Engineer: The target is a YwqJ-like deaminase from unclassified Oscillospiraceae: MSKGFSGLFRNTSGHKLNTNTLRDKAIHAVHNLISSTPGGKQRAMAVGAYDIQTGAIVTSFAKAIPKNVHPELLKRAERIGGVGSLGITDKNTVGICAEFHVINSLLYKGSKLENIRLTPSIQPRTGNPRLYCNNCKAMFYDIMSLGVFYNENY

The starting minibinder is: MSLEEKVEILRRAVKAGDEPAAEEAMSDPVLHVMMNGFKSERERRTYMAAMRMYLAFLKRQNDKDNQ

In silico complex, binder last:
Amino acid sequence: MSKGFSGLFRNTSGHKLNTNTLRDKAIHAVHNLISSTPGGKQRAMAVGAYDIQTGAIVTSFAKAIPKNVHPELLKRAERIGGVGSLGITDKNTVGICAEFHVINSLLYKGSKLENIRLTPSIQPRTGNPRLYCNNCKAMFYDIMSLGVFYNENY
Amino acid sequence: MSLEEKVEILRRAVKAGDEPAAEEAMSDPVLHVMMNGFKSERERRTYMAAMRMYLAFLKRQNDKDNQ
């Protein structure tokens, strides 16, 4: 491999990065986010995302809509009323969910949507997995079969 | 703290042009609504107006950054 990005070529021989290990690292990072953030256990939801090609991991709580929203997310948000609308929910505005934040962050790091995977969404107060936001499911329904969303049967 | 009080904190941060404070302040109404839903149409209107104010503020901040 002469391209200078040996991680990708190691993972392109029919294998992505070891996704179970990467997923476990991302889940651990979510719990670390919760425990290390003052008031973290009082936050609504937390989630991690990882790129199965590069190994990048990001985490976030649900929070205010990010200042910069990646064009790919803006386009998907328009399907359901746009960023800042209620979308298809009665209480979650498009752009506040932890899923939205971590996908946005990875997109700005150069990730392709097809390579992004989510950890379970974690309720900080309990440490238990919870359902993903319906707005995010609606934005990404076409790629859910690629494993972008964790199996919510936990 | 009521949703209205949380929104007033946001309004002050926006008036001051304090982007980090506005971001932090807006997360409180977000959390409130995610946890509790809307108790009334008045509460829904209050939240949606706050969201519009916050997004308009972000646009102004982005326009300034690009000058």

How does it sit?

Analyst: Structures and outcomes here are all computed rather than measured, with each effect reflecting how a prediction rates the interface. On the binder's second helix, Leu31, Met34 and Met35 lie against target Ala44, and Ser27 hydrogen-bonds to the backbone of target Ala64. On its third helix, Met48, Met51 and Leu55 cover a loop patch including target Ile65, Leu86 and Thr93. Binder Glu19, Leu58, Asn62 and Asp65 gather around target Lys67.

Engineer: What do the binder replacements p.Pro20Val and p.Met35Glu do?

Analyst: They are predicted to improve binding, so this mutant becomes the template for further changes. Position 20, in the second helix, makes no lasting target contact either way, and Glu35 gives up methionine's packing on target Ala44. Removing proline may steady the helix, but neither replacement can be credited alone.

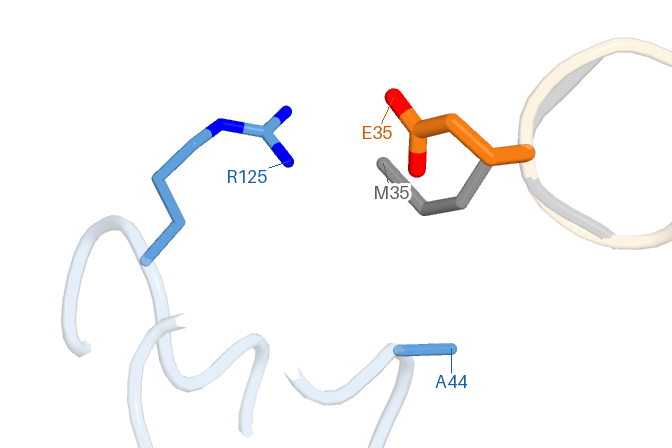
Binder p.Met35Glu near target Ala44 and Arg125, with the old side chain gray, the new one orange and target residues blue. These views use one predicted model apiece and draw its polar contacts as dashes; only those that persist from model to model count as bonds in the text.

Engineer: And p.Glu4Ser with p.Glu24Asp?

Analyst: Binding is predicted to improve, and both join the template. These positions, in the first and second helices, have no stable hold on the target before or after, so contacts don't explain the gain.

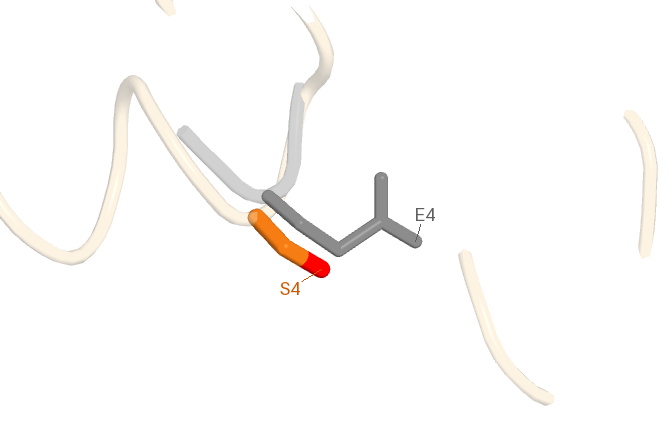
Binder p.Glu4Ser, with no target residue near enough to draw.

Engineer: What about p.Gly37Glu and p.Met51Ser?

Analyst: They are predicted to impair binding severely, and the mutant cannot be reliably placed. In the template, loop residue Gly37 grazes target Lys91, while Met51 rests on target Ile65, Gly84 and Thr93. Serine probably leaves that patch unfilled, though losing a flexible glycine could also matter.

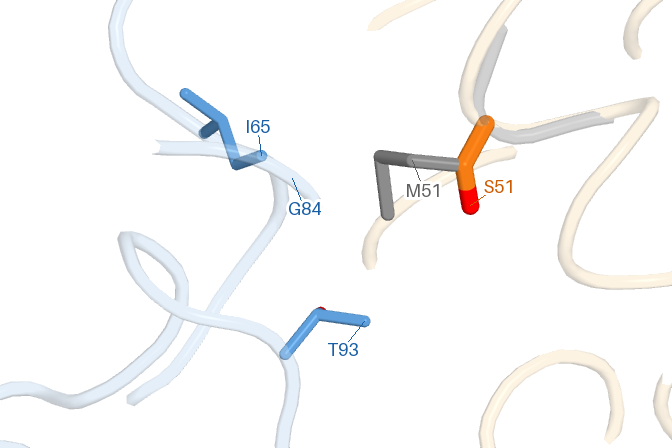
Binder p.Met51Ser overlaid on the template's pose, with target Ile65, Gly84 and Thr93.

Engineer: How do p.Val33Ala and p.Leu55Phe fare?

Analyst: The pair is predicted to impair binding greatly, leaving the pose uncertain. Val33 normally meets target Lys91, and Leu55 meets target Ile65. Shrinking one side chain while enlarging the other may spoil the fit of both helices.

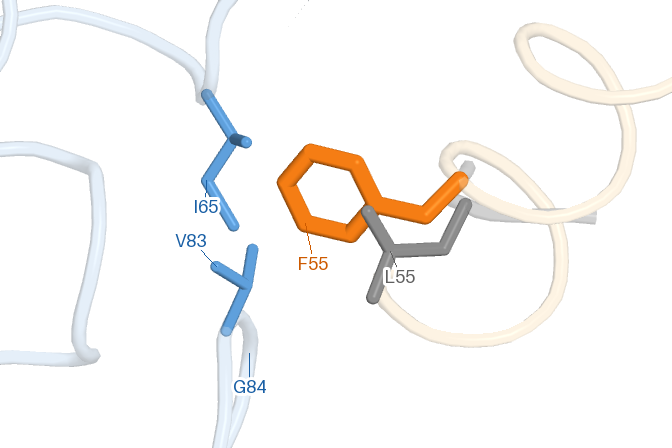
Binder p.Leu55Phe overlaid on the template's pose, with target Ile65, Val83 and Gly84.

Engineer: And p.Glu19Trp with p.Asn62Glu?

Analyst: A large impairment of binding is predicted, with no dependable pose. Glu19 forms a salt bridge with target Lys67, and Asn62 hydrogen-bonds to that lysine's backbone and to target Asn68. Tryptophan lacks the charge and glutamate lacks the amide's hydrogen-bond donor, so either loss might be responsible.

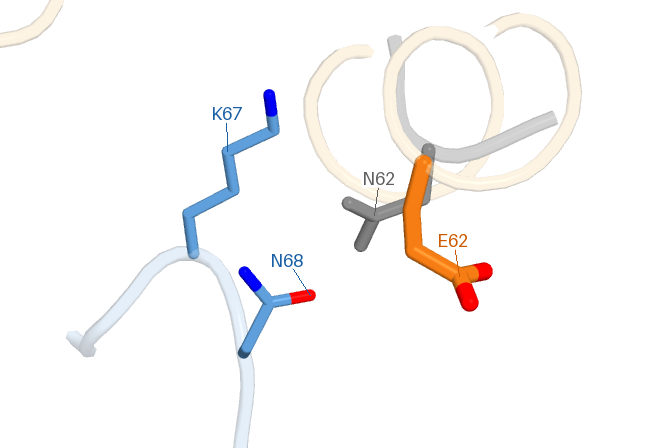
Binder p.Asn62Glu overlaid on the template's pose, with target Lys67 and Asn68.

Engineer: What happens with p.Ser27Arg and p.Leu55Tyr?

Analyst: They are predicted to impair binding sharply, and no convincing arrangement emerges. The template's small Ser27 bonds to the backbone of target Ala64, and Leu55 sits against target Ile65. Both new side chains are bulkier, so crowding is plausible.

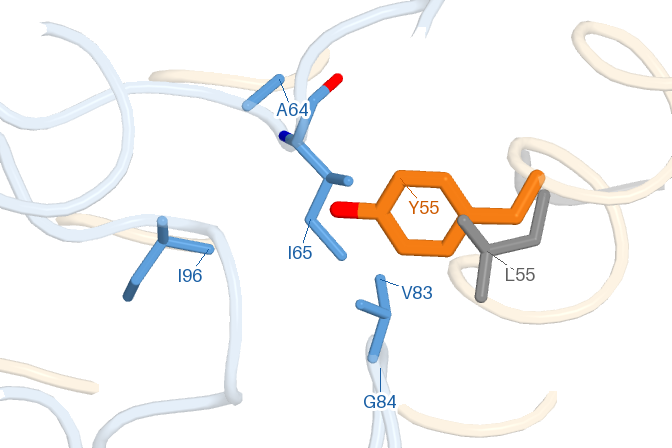
Binder p.Leu55Tyr overlaid on the template's pose, with target Ala64, Ile65, Val83, Gly84 and Ile96.

Engineer: What about p.Glu35Met and p.Leu58Val?

Analyst: This mutant is predicted to impair binding heavily, and it sits differently. Position 58 leaves target Lys67 for target Ile80 and Ile88, while the restored Met35 skims target Asn151, where Glu35 had no regular partner. Valine may be too short to support the original arrangement, but its effect isn't isolated.

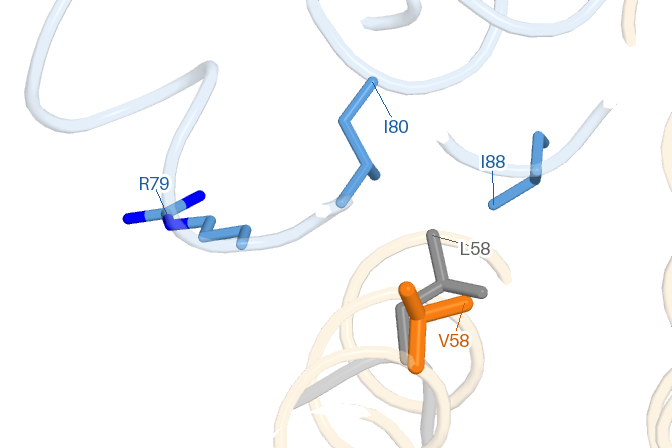
Binder p.Leu58Val with target Arg79, Ile80 and Ile88, the old binder superimposed on the new pose.

Engineer: And p.Arg60Lys alone?

Analyst: Predicted binding is essentially unchanged, and the template keeps arginine. Both residues are positive, and neither engages the target from this third-helix position.

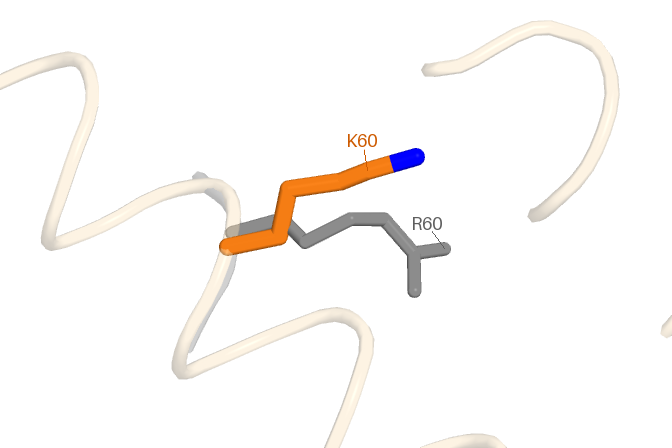
Binder p.Arg60Lys, with no target residue within drawing range.

Engineer: How about p.Leu31Val with p.Val33Ala?

Analyst: They are predicted to impair binding. Position 31 loses target Ala44, and Ala33 only brushes target Lys91. Binder Phe38 shifts from target Leu86 to Lys91, and binder Val30 picks up target Lys63, which apparently doesn't make up for the shorter side chains.

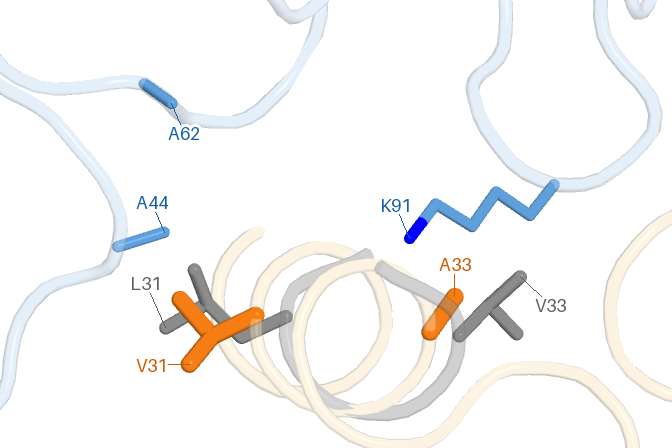
Binder p.Leu31Val and p.Val33Ala, with target Ala44, Ala62 and Lys91.

Engineer: And p.Glu19Tyr with p.Leu55Val?

Analyst: Together they are predicted to impair binding severely, with no trustworthy placement. Tyrosine cannot keep the salt bridge to target Lys67, and valine may reach target Ile65 less well than leucine. Their effects can't be separated.

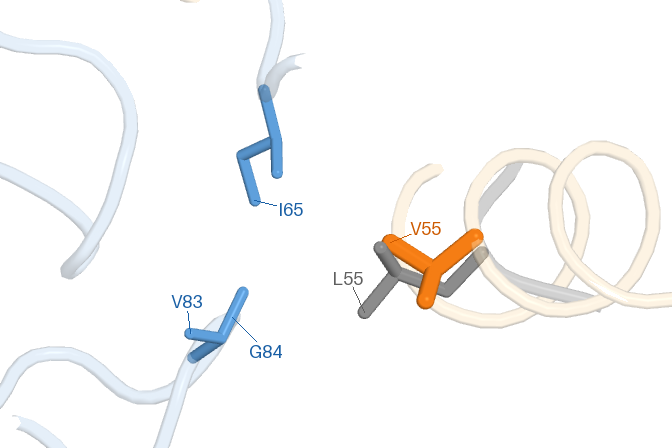
Binder p.Leu55Val overlaid on the template's pose, with target Ile65, Val83 and Gly84.

Engineer: What does p.Leu31Asp do?

Analyst: It is predicted to improve binding, and this mutant becomes the template. Where leucine simply rests on target Ala44, aspartate hydrogen-bonds to that residue's backbone and lies against target Arg43, forming a salt bridge. Binder Asp24, carried from earlier, gains a salt bridge and a backbone hydrogen bond to the same arginine, and binder Ser27 packs against it. This polar spot seems to suit a short acid better than a hydrocarbon.

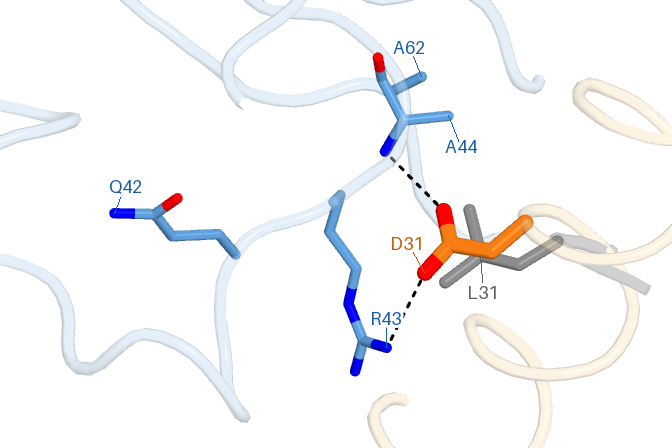
Binder p.Leu31Asp, with target Gln42, Arg43, Ala44 and Ala62.

Engineer: From there, what about p.Asp31Val and p.Leu58Glu?

Analyst: They are predicted to impair binding greatly, and the pose is unresolved. Valine can make neither of aspartate's polar bonds to target Arg43 and Ala44. Glutamate might in principle pair with target Lys67, where Leu58 packs, but no rescue is evident.

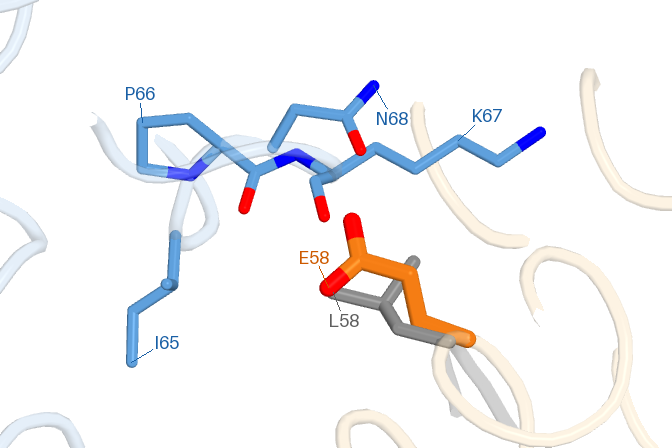
Binder p.Leu58Glu overlaid on the template's pose, with target Ile65, Pro66, Lys67 and Asn68.

Engineer: And p.Leu55Met with p.Asn62Thr?

Analyst: Binding is predicted to stay about level, so the template stands. Met55 keeps target Ile65 and adds Val83 and Gly84, while binder Tyr54 and Leu58 also reach that isoleucine. Thr62 loses the hydrogen bond to target Lys67's backbone. Gains and losses may cancel.

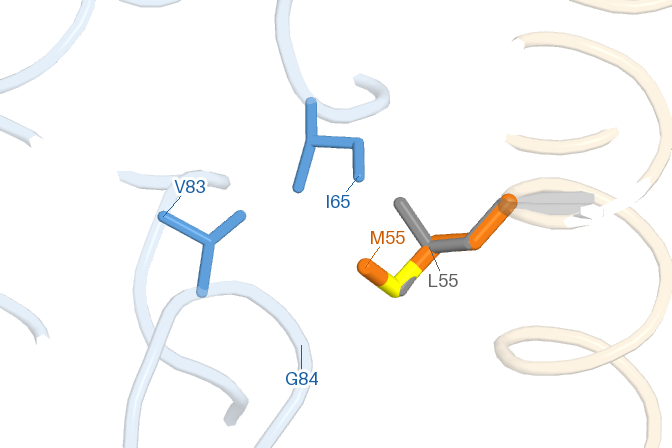
Binder p.Leu55Met, with target Ile65, Val83 and Gly84.

Engineer: How do p.Met48Lys and p.Asn62Asp fare?

Analyst: They are predicted to impair binding strongly. Lys48 retains target Leu86 but loses Ser85 and Thr93, and Asp62 hardly reaches target Lys67, dropping the backbone bond. Since the Thr62 mutant tolerates losing that bond, reduced packing at 48 or the new charges may matter more.

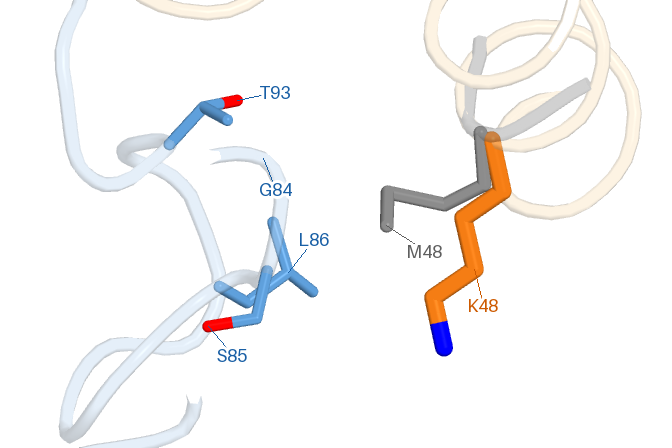
Binder p.Met48Lys, with target Gly84, Ser85, Leu86 and Thr93.

Engineer: What about p.Leu55Phe by itself?

Analyst: It is predicted to impair binding. The ring keeps target Ile65 and adds Val83, and binder Tyr54 and Leu58 gain contact with that isoleucine, so lost contacts aren't the explanation. A rigid ring may fit less comfortably than leucine or flexible methionine.

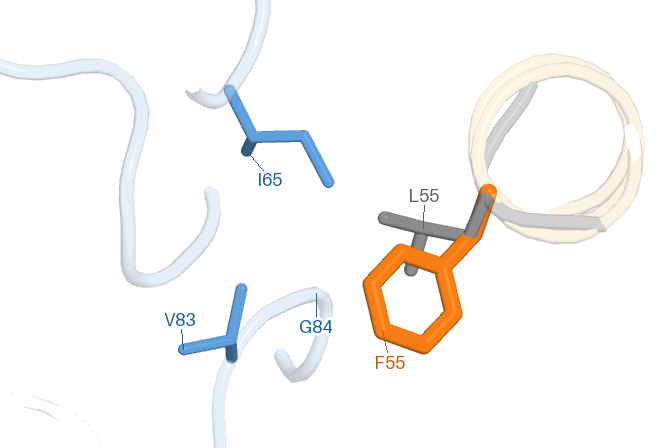
Binder p.Leu55Phe, with target Ile65, Val83 and Gly84.

Engineer: And p.Arg44Lys?

Analyst: No real change in binding is predicted, so it isn't kept. This third-helix arginine only glances off target Leu86, whereas lysine forms a salt bridge with target Asp90. Perhaps competition from water makes that pairing worth little.

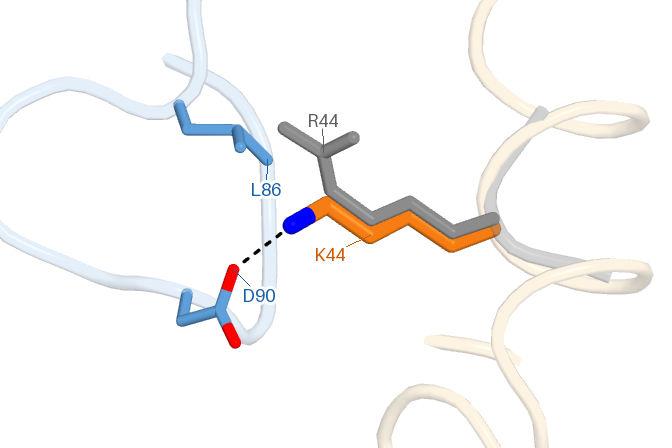
Binder p.Arg44Lys, with target Leu86 and Asp90.

Engineer: Which design comes out best overall?

Analyst: The template carrying p.Glu4Ser, p.Pro20Val, p.Glu24Asp, p.Leu31Asp and p.Met35Glu. It has a confidently modelled interface and is predicted to bind far better than the start. Its sequence is: MSLSEKVEILRRAVKAGDEVAAEDAMSDPVDHVMENGFKSERERRTYMAAMRMYLAFLKRQNDKDNQ

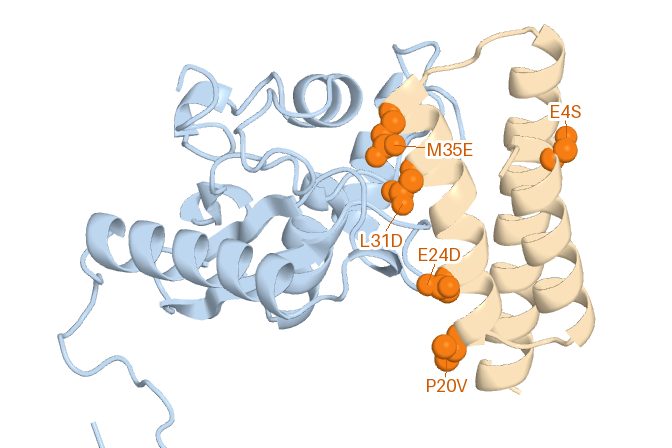
The whole final complex, with the target pale blue, the binder pale orange and side chains differing from the start as orange spheres.

Engineer: So what does this target want from a binder?

Analyst: The predictions favor acids facing its basic loop residues. Binder Asp24, Asp28 and Asp31 pair with target Arg43, binder Glu19 and Asp65 with target Lys67, and, in the final model, binder Glu35 with target Arg125. Only Asp31 shows its benefit as a single replacement.

They also favor keeping the nonpolar packing of binder Val30, Val33, Met34, Phe38, Met48, Met51 and Leu58, with leucine or perhaps methionine at 55. Binder Ser27, Tyr47 and Asn62 supply hydrogen bonds to target Ala64, Thr93 and Lys67, respectively.

They disfavor phenylalanine at 55, despite its extra contacts. On the less certain evidence of paired replacements, they also argue against aromatics at 19, arginine at 27, valine at 31, shorter side chains at 33, 51, 55 or 58, and new charges at 37, 48, 58 or 62.